# A nanobody against a Companilactobacillus futsaii helix-turn-helix regulator

## The starting interface

The target was a helix-turn-helix transcriptional regulator from Companilactobacillus futsaii, possibly just one domain of it.

Target sequence: MCENNKLEIAVKIFKIREKLGWTRSKLAQEANVLESTVVEIESGNNINIETLSKLATAMGKKVTINIE

Starting nanobody (VHH): QVQLVESGGGVVQPGRSLRLSCAASGSTSRIYSMGWYRQAPGKQRELVASISSSGGETNYADSVKGRFTISRDNSKNTMYLQMNSLKPEDTAVYYCYADNVRFDDDGDLTVTLYWGQGTQVTVSS

Modelled complex:
Amino acid sequence: MCENNKLEIAVKIFKIREKLGWTRSKLAQEANVLESTVVEIESGNNINIETLSKLATAMGKKVTINIE
Amino acid sequence: QVQLVESGGGVVQPGRSLRLSCAASGSTSRIYSMGWYRQAPGKQRELVASISSSGGETNYADSVKGRFTISRDNSKNTMYLQMNSLKPEDTAVYYCYADNVRFDDDGDLTVTLYWGQGTQVTVSS
């Protein structure tokens, strides 16, 4: 379950990046993160909310935060 | 969607140990990470420790490294904080926290934060 959630996030990021035609280096540049960070996230590792938000924003996606 | 219930707080002498528990219930399948924050009177809430849903990635505040250990039991949907070598500066209300992370079909990111009601830890000097 926990491992599946990391893989789901990784696959989503990979697919969005590929649809844009971007390399991992291009995504890293646009998100102001290291290329190694993009590699790790697309491999299902070292995922954190701040980095996910930067990647989503860089790829032109909305980020919504709910507090319940 | 998600309810978090803390337990295990109390009053202890310096140098003693406590173990906090946080039980998660409800729609827990999308929880990405859980953790503990604490807030002492008149101070800002600070991160104490966090753990990924898989249990493989942990983070600790510098002030608790080597003394506190975060863990989880996925079969019980419960997270634990083992607090050893307690100091008066550890006195605070400890809050359990969880996040839910979701990408929709359009690729938009939604993060939902859940908080427990808190449990008091008091270390008398």

Numbering runs sequentially along each chain, without an antibody scheme. All structures were computed, and every binding outcome is a prediction from a modeled interface, not a measurement.

In the starting design, CDR3 residues L109, V111 and L113 paired backbone to backbone with the target strand running from K62 to E68. The binder's V101, F103, L109 and V111 covered a hydrophobic patch that included target I9, I13, I49 and L52. In CDR1, Y32 rested against target I9 and I47, and R30 formed a salt bridge with target E8.

## The CDR2 edge and the CDR3 strand

The first candidate, S53W, replaced a CDR2 serine that only grazed target C2. Once it was made, the binder was predicted to grip about as tightly as the starting design, which was retained. The tryptophan found no lasting partner, so its bulk apparently added little.

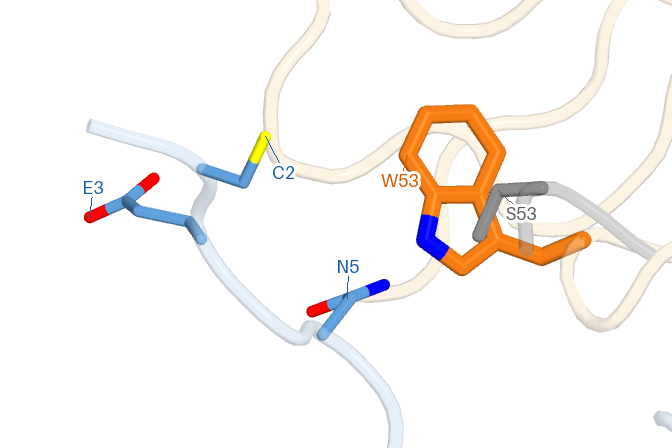
S53W near target C2, E3 and N5, with the old side chain gray, the new one orange and target residues blue. Each close-up shows one of several predicted models, with close polar atoms joined by dashes; the discussion ignores those that don't recur across predictions.

D108F/L109E/V111L altered CDR3 where D108 hydrogen-bonded to the backbone of target K62, L109 met target L52, A56 and V63, and V111 touched target I49. Incorporating it reduced predicted affinity, and the complex could not be modeled reliably. Burying a glutamate in a hydrophobic patch is one plausible cause.

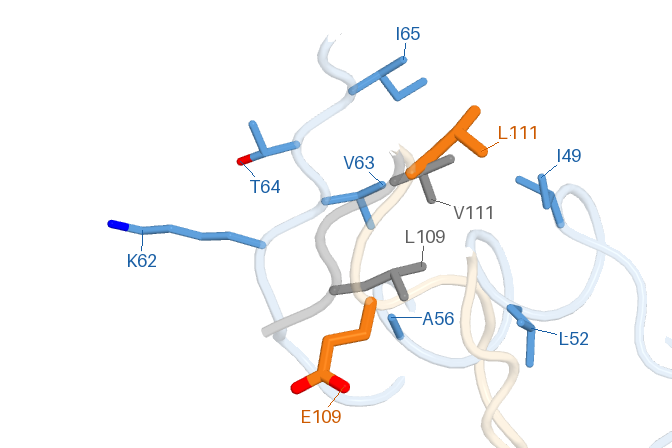
L109E and V111L laid onto the earlier pose, near target I49, L52, A56 and V63.

G107D/V111I replaced a CDR3 glycine that brushed target I16 and K61, and the valine beside target I49. With it, the target was predicted to be held more tightly, and this became the best design so far. D107 formed salt bridges with target K12 and K19, while the binder's D105 lost its bridge to K12. I111 kept the valine's contacts. Charge pairing probably helped, though either replacement could have contributed.

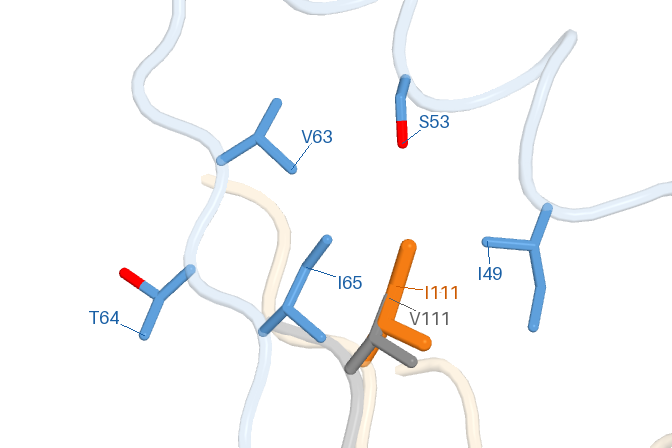
V111I beside target I49, S53 and V63 to I65.

L109G/L113Y/Y114F changed CDR3 residues that touched target A56, I65 and E68, respectively. The change seemed to hurt predicted binding badly, and no dependable pose emerged. Glycine removes a hydrophobic side chain and makes a strand more flexible, which may have undermined the pairing.

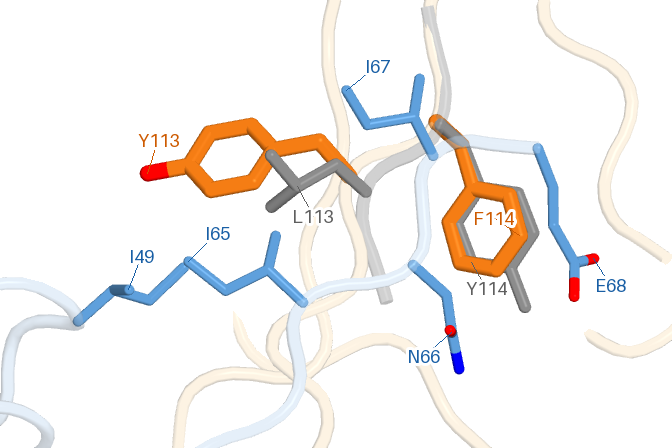
L113Y and Y114F laid onto the earlier pose, near target I49 and I65 to E68.

T28G/D108N combined a CDR1 position lacking steady contacts with the aspartate at target K62. Against the best design so far, predicted binding was equivalent, and neither replacement was kept. N108 made the same backbone hydrogen bond, which an amide can do without a charge.

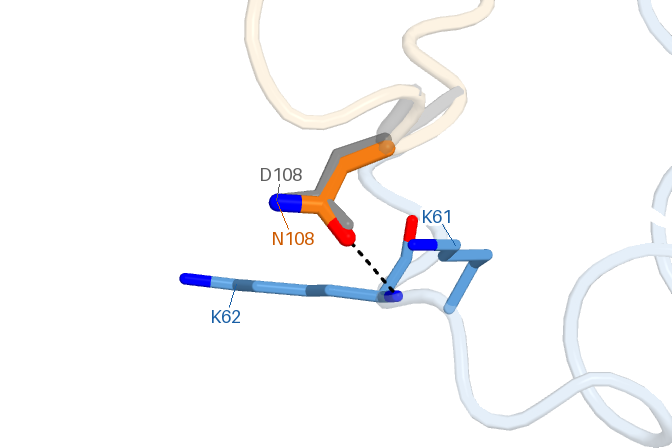
D108N beside target K61 and K62.

## CDR1 and the flanks of CDR3

In S29A/N100A/L113K, S29 had grazed target M1, N100 had no steady partner, and L113 had leaned on target I65. Introduced together, they produced a predicted gain in binding and were carried forward. K113 preserved the strand pairing and lay against target I67, while the alanines made little or no contact. The binder's Y32 now reached target N48, L52 and the I49 backbone. A subtle reseating may explain the gain, but no single replacement can be credited.

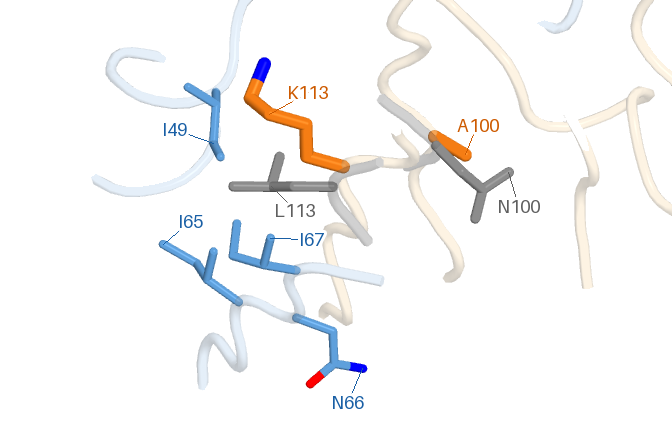
L113K and N100A, with target I49 and I65 to I67.

T28G was then tried alone, at a threonine now just reaching target C2. Once it was made, the modeled grip was looser than that of the best design so far. G28 touched nothing steadily, and the binder's I111 and K113 lost target L52 and I67. The local contacts do not explain this, or why the earlier candidate containing T28G held level.

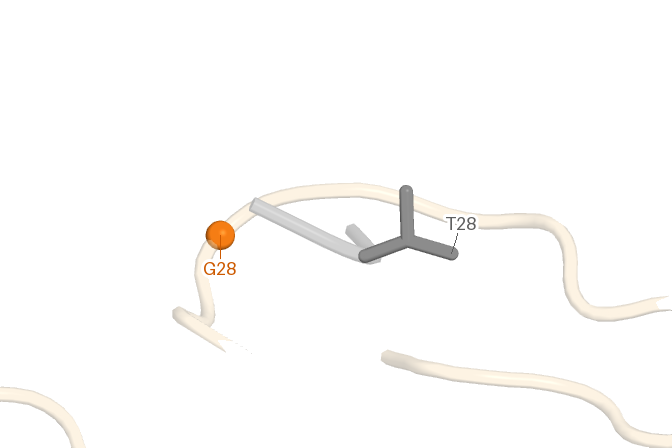
T28G with the old binder laid onto the new pose and no target residue close enough to draw.

S54G/D107W removed a CDR2 hydrogen bond to target K6 and the aspartate bridging target K12 and K19. Incorporating it lowered predicted affinity. G54 only skimmed target E3 and K6, and W107 lay along target K12, K15 and I16. The ring's contacts presumably could not make up for the lost polar interactions.

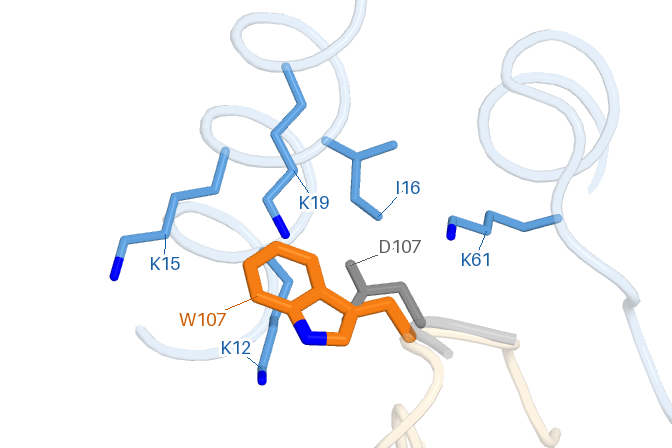
D107W among target K12, K15, I16, K19 and K61.

R30Q/K113N/Y114R changed the binder's partners for target E8, I67 and E68. With it, the target was expected to be held far more weakly. Q30 lost the salt bridge, and N113 kept the strand pairing but not the I67 contact. R114 gained a salt bridge with target E68, which apparently did not offset those losses.

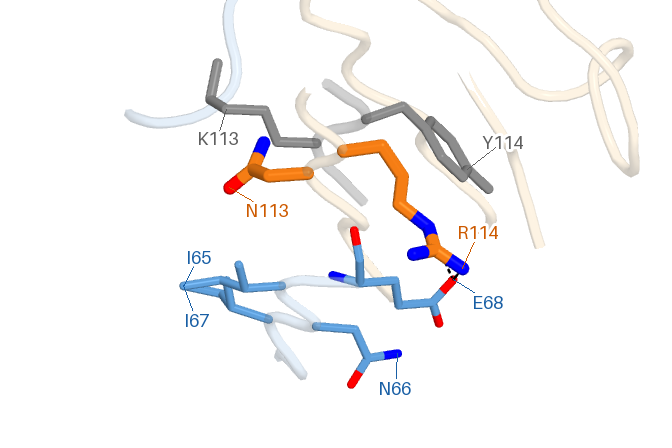
K113N and Y114R along target I65 to E68.

D108N, on its own, revisited the residue bonded to the backbone of target K62. The change seemed to do nothing to predicted binding, and D108 stayed. The asparagine again reproduced the contacts, suggesting that the charge was dispensable.

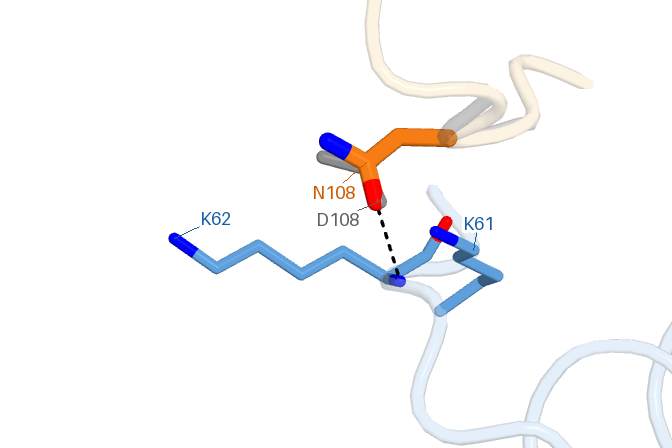
D108N next to target K61 and K62.

## The hydrophobic patch and its surroundings

In A29Y/F103I/I111V, A29 had brushed target E3 and N5, F103 had covered target I9, K12 and I13, and I111 had met target I49 and L52. Against the best design so far, predicted binding was much weaker. Y29 remained peripheral and I103 kept the ring's partners, but V111 and the binder's Y32 both lost target L52. Thinner hydrophobic coverage is a likely reason.

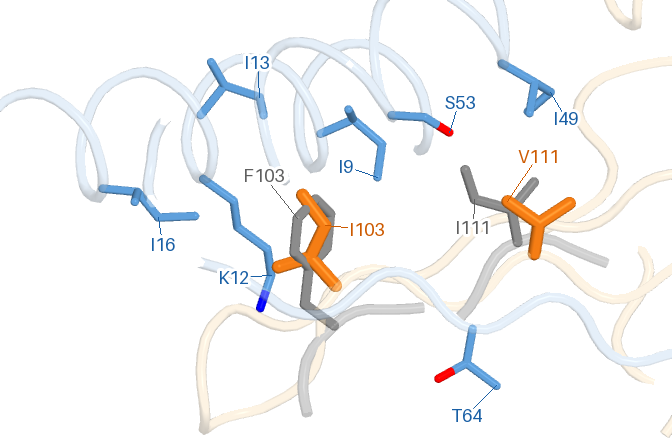
I111V and F103I near target I9, K12, I13 and I49.

T28I/I111V changed the threonine near target C2 and the isoleucine over target I49 and L52. Introduced into the best design so far, it produced a predicted loss in binding. I28 had no steady partner, and neither V111 nor the binder's V101 reached L52. Isoleucine's extra carbon may matter at 111, although position 28 had also been sensitive.

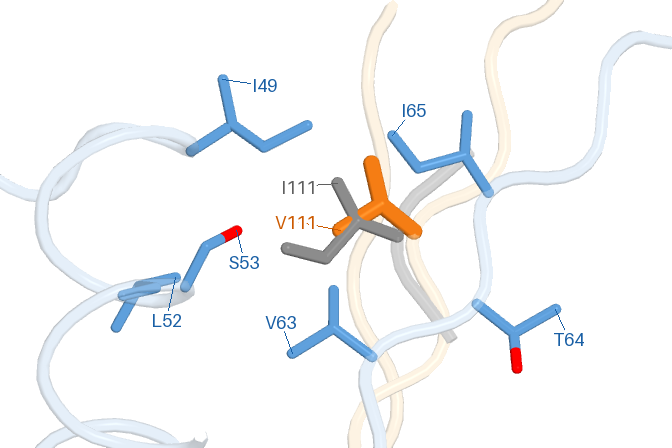
I111V near target I49, L52, S53 and V63.

T28S/Y32F/D108L altered the residues near target C2 and K62, plus the CDR1 tyrosine that touched target I9, I47 and L52 and hydrogen-bonded to the I49 backbone. Once it was made, the predicted grip was far looser, with no trustworthy pose. Both F32 and L108 lack hydrogen-bonding side chains, which may have been costly.

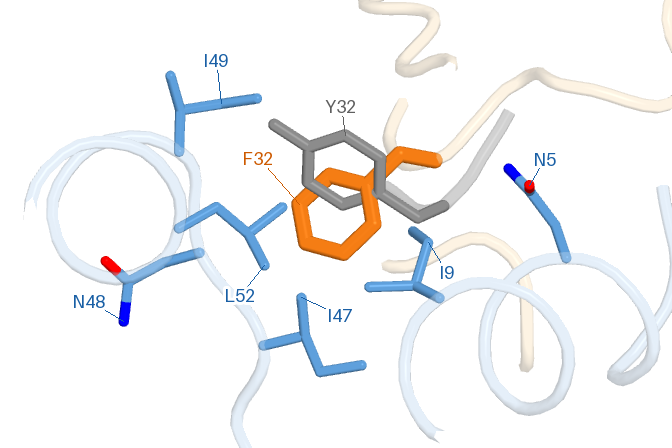
Y32F among target N5, I9, I47 to I49 and L52.

A29S restored the original serine where alanine had skimmed target E3 and N5. Incorporating it left predicted affinity essentially unaltered, and A29 was retained. S29 remained marginal, and the binder's Y32 lost its bond to target I49. Neither that bond nor the alanine appeared essential.

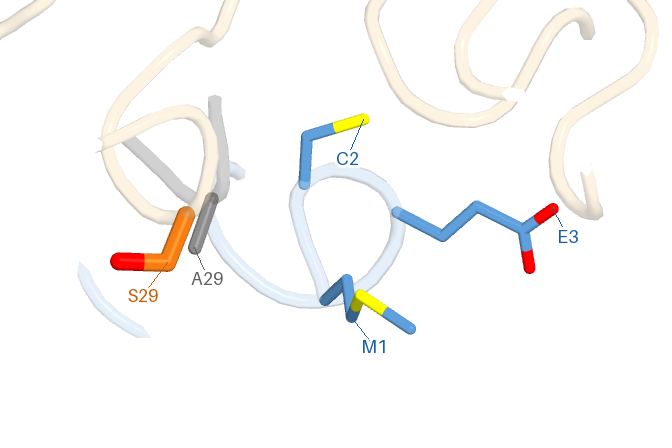
A29S near target M1, C2 and E3.

## The lysine-rich helix and nearby loops

D107V changed only the aspartate that paired with target K12 and K19 and lay against target I16 and K61. With it, the target was predicted to be held much more weakly. V107 made no lasting contact, and the binder's I111 lost target L52. This single replacement was the clearest evidence that the lysines favor an acidic partner.

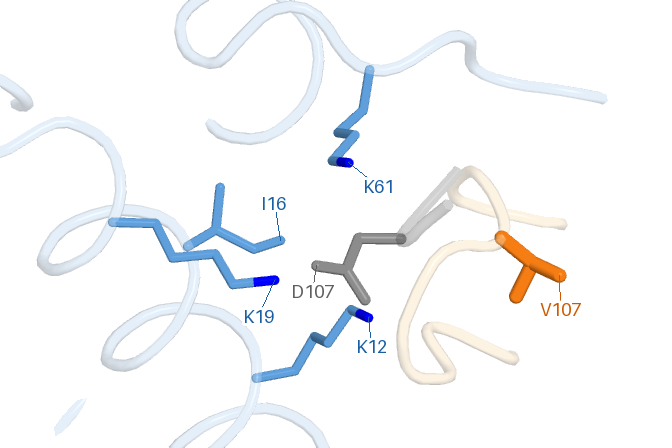
D107V facing target K12, I16, K19 and K61.

I31V/F103Y replaced a CDR1 residue just touching target N5 and the ring over target I9, K12 and I13. The change seemed to make no difference to predicted binding and was not kept. V31 contacted target M1 and made a backbone hydrogen bond to N5, while Y103 retained only target K12. Gains and losses may have canceled.

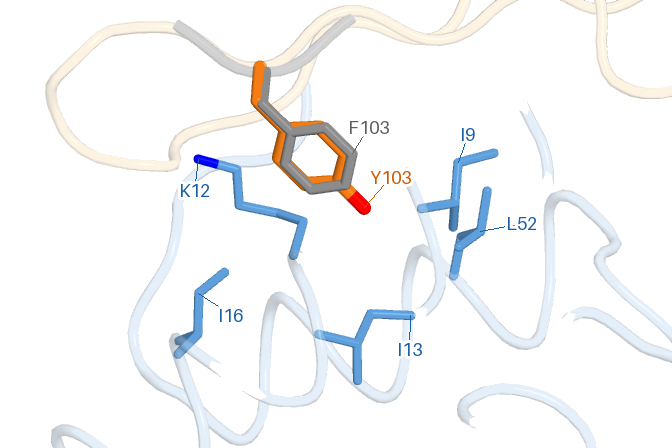
F103Y near target I9, K12, I13, I16 and L52.

F103L/D108E/Y114V changed that same ring and the binder's partners for target K62 and E68. Against the best design so far, modeled binding was far weaker. L103 lost target I13, E108 lost the hydrogen bond to the K62 backbone, and V114 scarcely reached E68. Several small losses probably added up.

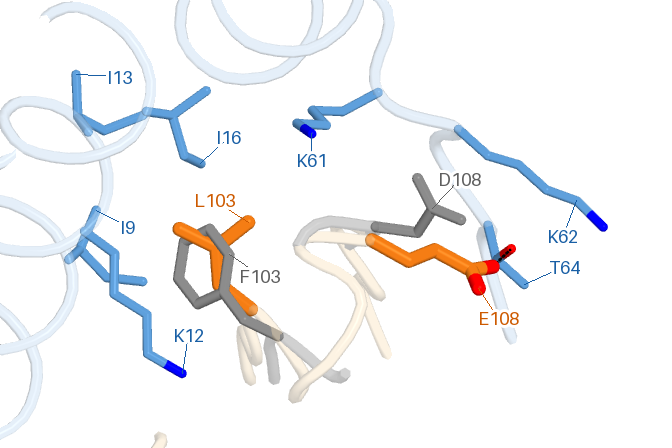
F103L and D108E near target I9, K12, I13, K61 and K62.

In D106Y/L109N/Y114R, D106 had made a backbone hydrogen bond to target K61, L109 had touched target A56 while pairing with the strand, and Y114 had rested on target E68. Together the replacements produced a large predicted loss and a different pose. Y106 lay by target E18 and K19, N109 by target V11, and R114 had no steady partner. A polar side chain at 109 may have helped unseat the strand.

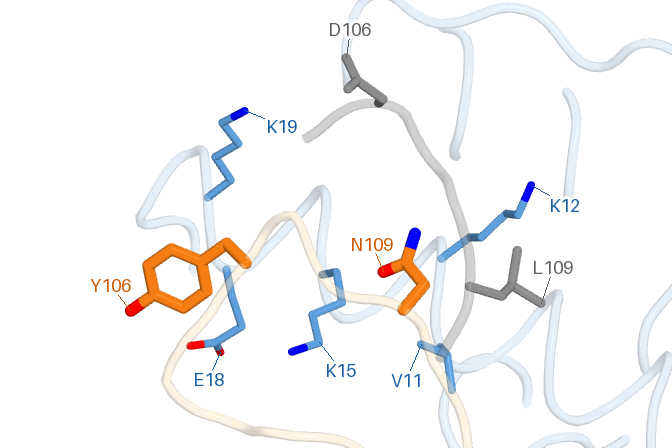
L109N and D106Y near target V11, K12, K15, E18 and K19, with the old binder laid onto the new pose.

S54D replaced the CDR2 serine that hydrogen-bonded to target K6. Once it was made, the binder was predicted to grip more tightly than the best design so far, and it was kept. D54 and the binder's E57 both formed salt bridges with K6, and framework N77 bonded to the backbone of target M1. Surrounding the lysine with negative charge probably drove the gain.

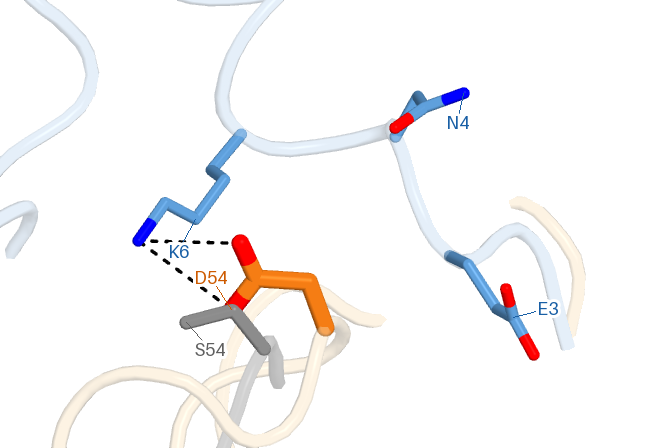
S54D beside target E3, N4 and K6.

## What this target wants from a binder

The best design overall carried S29A/S54D/N100A/G107D/V111I/L113K. Its interface was modeled with confidence, and it was predicted to bind far better than the starting design.

Final sequence: QVQLVESGGGVVQPGRSLRLSCAASGSTARIYSMGWYRQAPGKQRELVASISSDGGETNYADSVKGRFTISRDNSKNTMYLQMNSLKPEDTAVYYCYADAVRFDDDDDLTITKYWGQGTQVTVSS

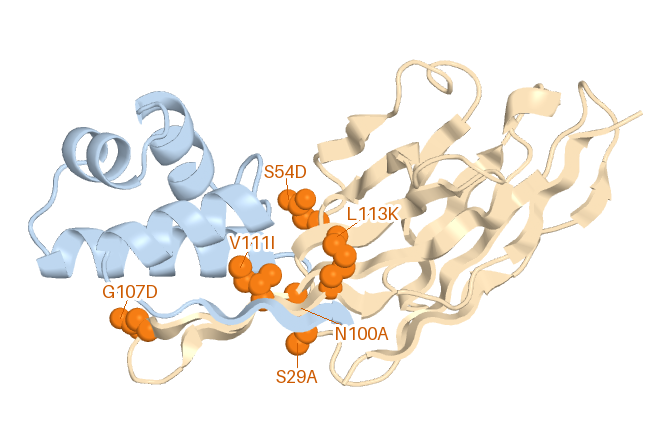
The final complex, with the target pale blue, the binder pale orange and side chains that differ from the start as orange spheres.

The predictions favor aspartate at binder position 107, facing target K12 and K19, and at 54, facing target K6. Both are supported by single replacements.

They also favor a CDR3 strand paired with target K62 to E68 through positions 109, 111 and 113, with hydrophobic cover nearby: leucine at 109, isoleucine at 111 over target I49 and L52, and Y32, V101 and an aromatic residue at 103 around the patch at target I9. Lysine suited 113, and aspartate or asparagine suited the backbone hydrogen bond from 108. Keeping R30 opposite target E8 and Y114 against target E68 also looks preferable. Most of these preferences rest on combined replacements and are less certain.

The predictions argue against hydrophobic residues at 107 and, more tentatively, against glycine or polar residues at 109. Extra bulk at 53 brought no benefit, and T28 is best left alone despite its scant contact.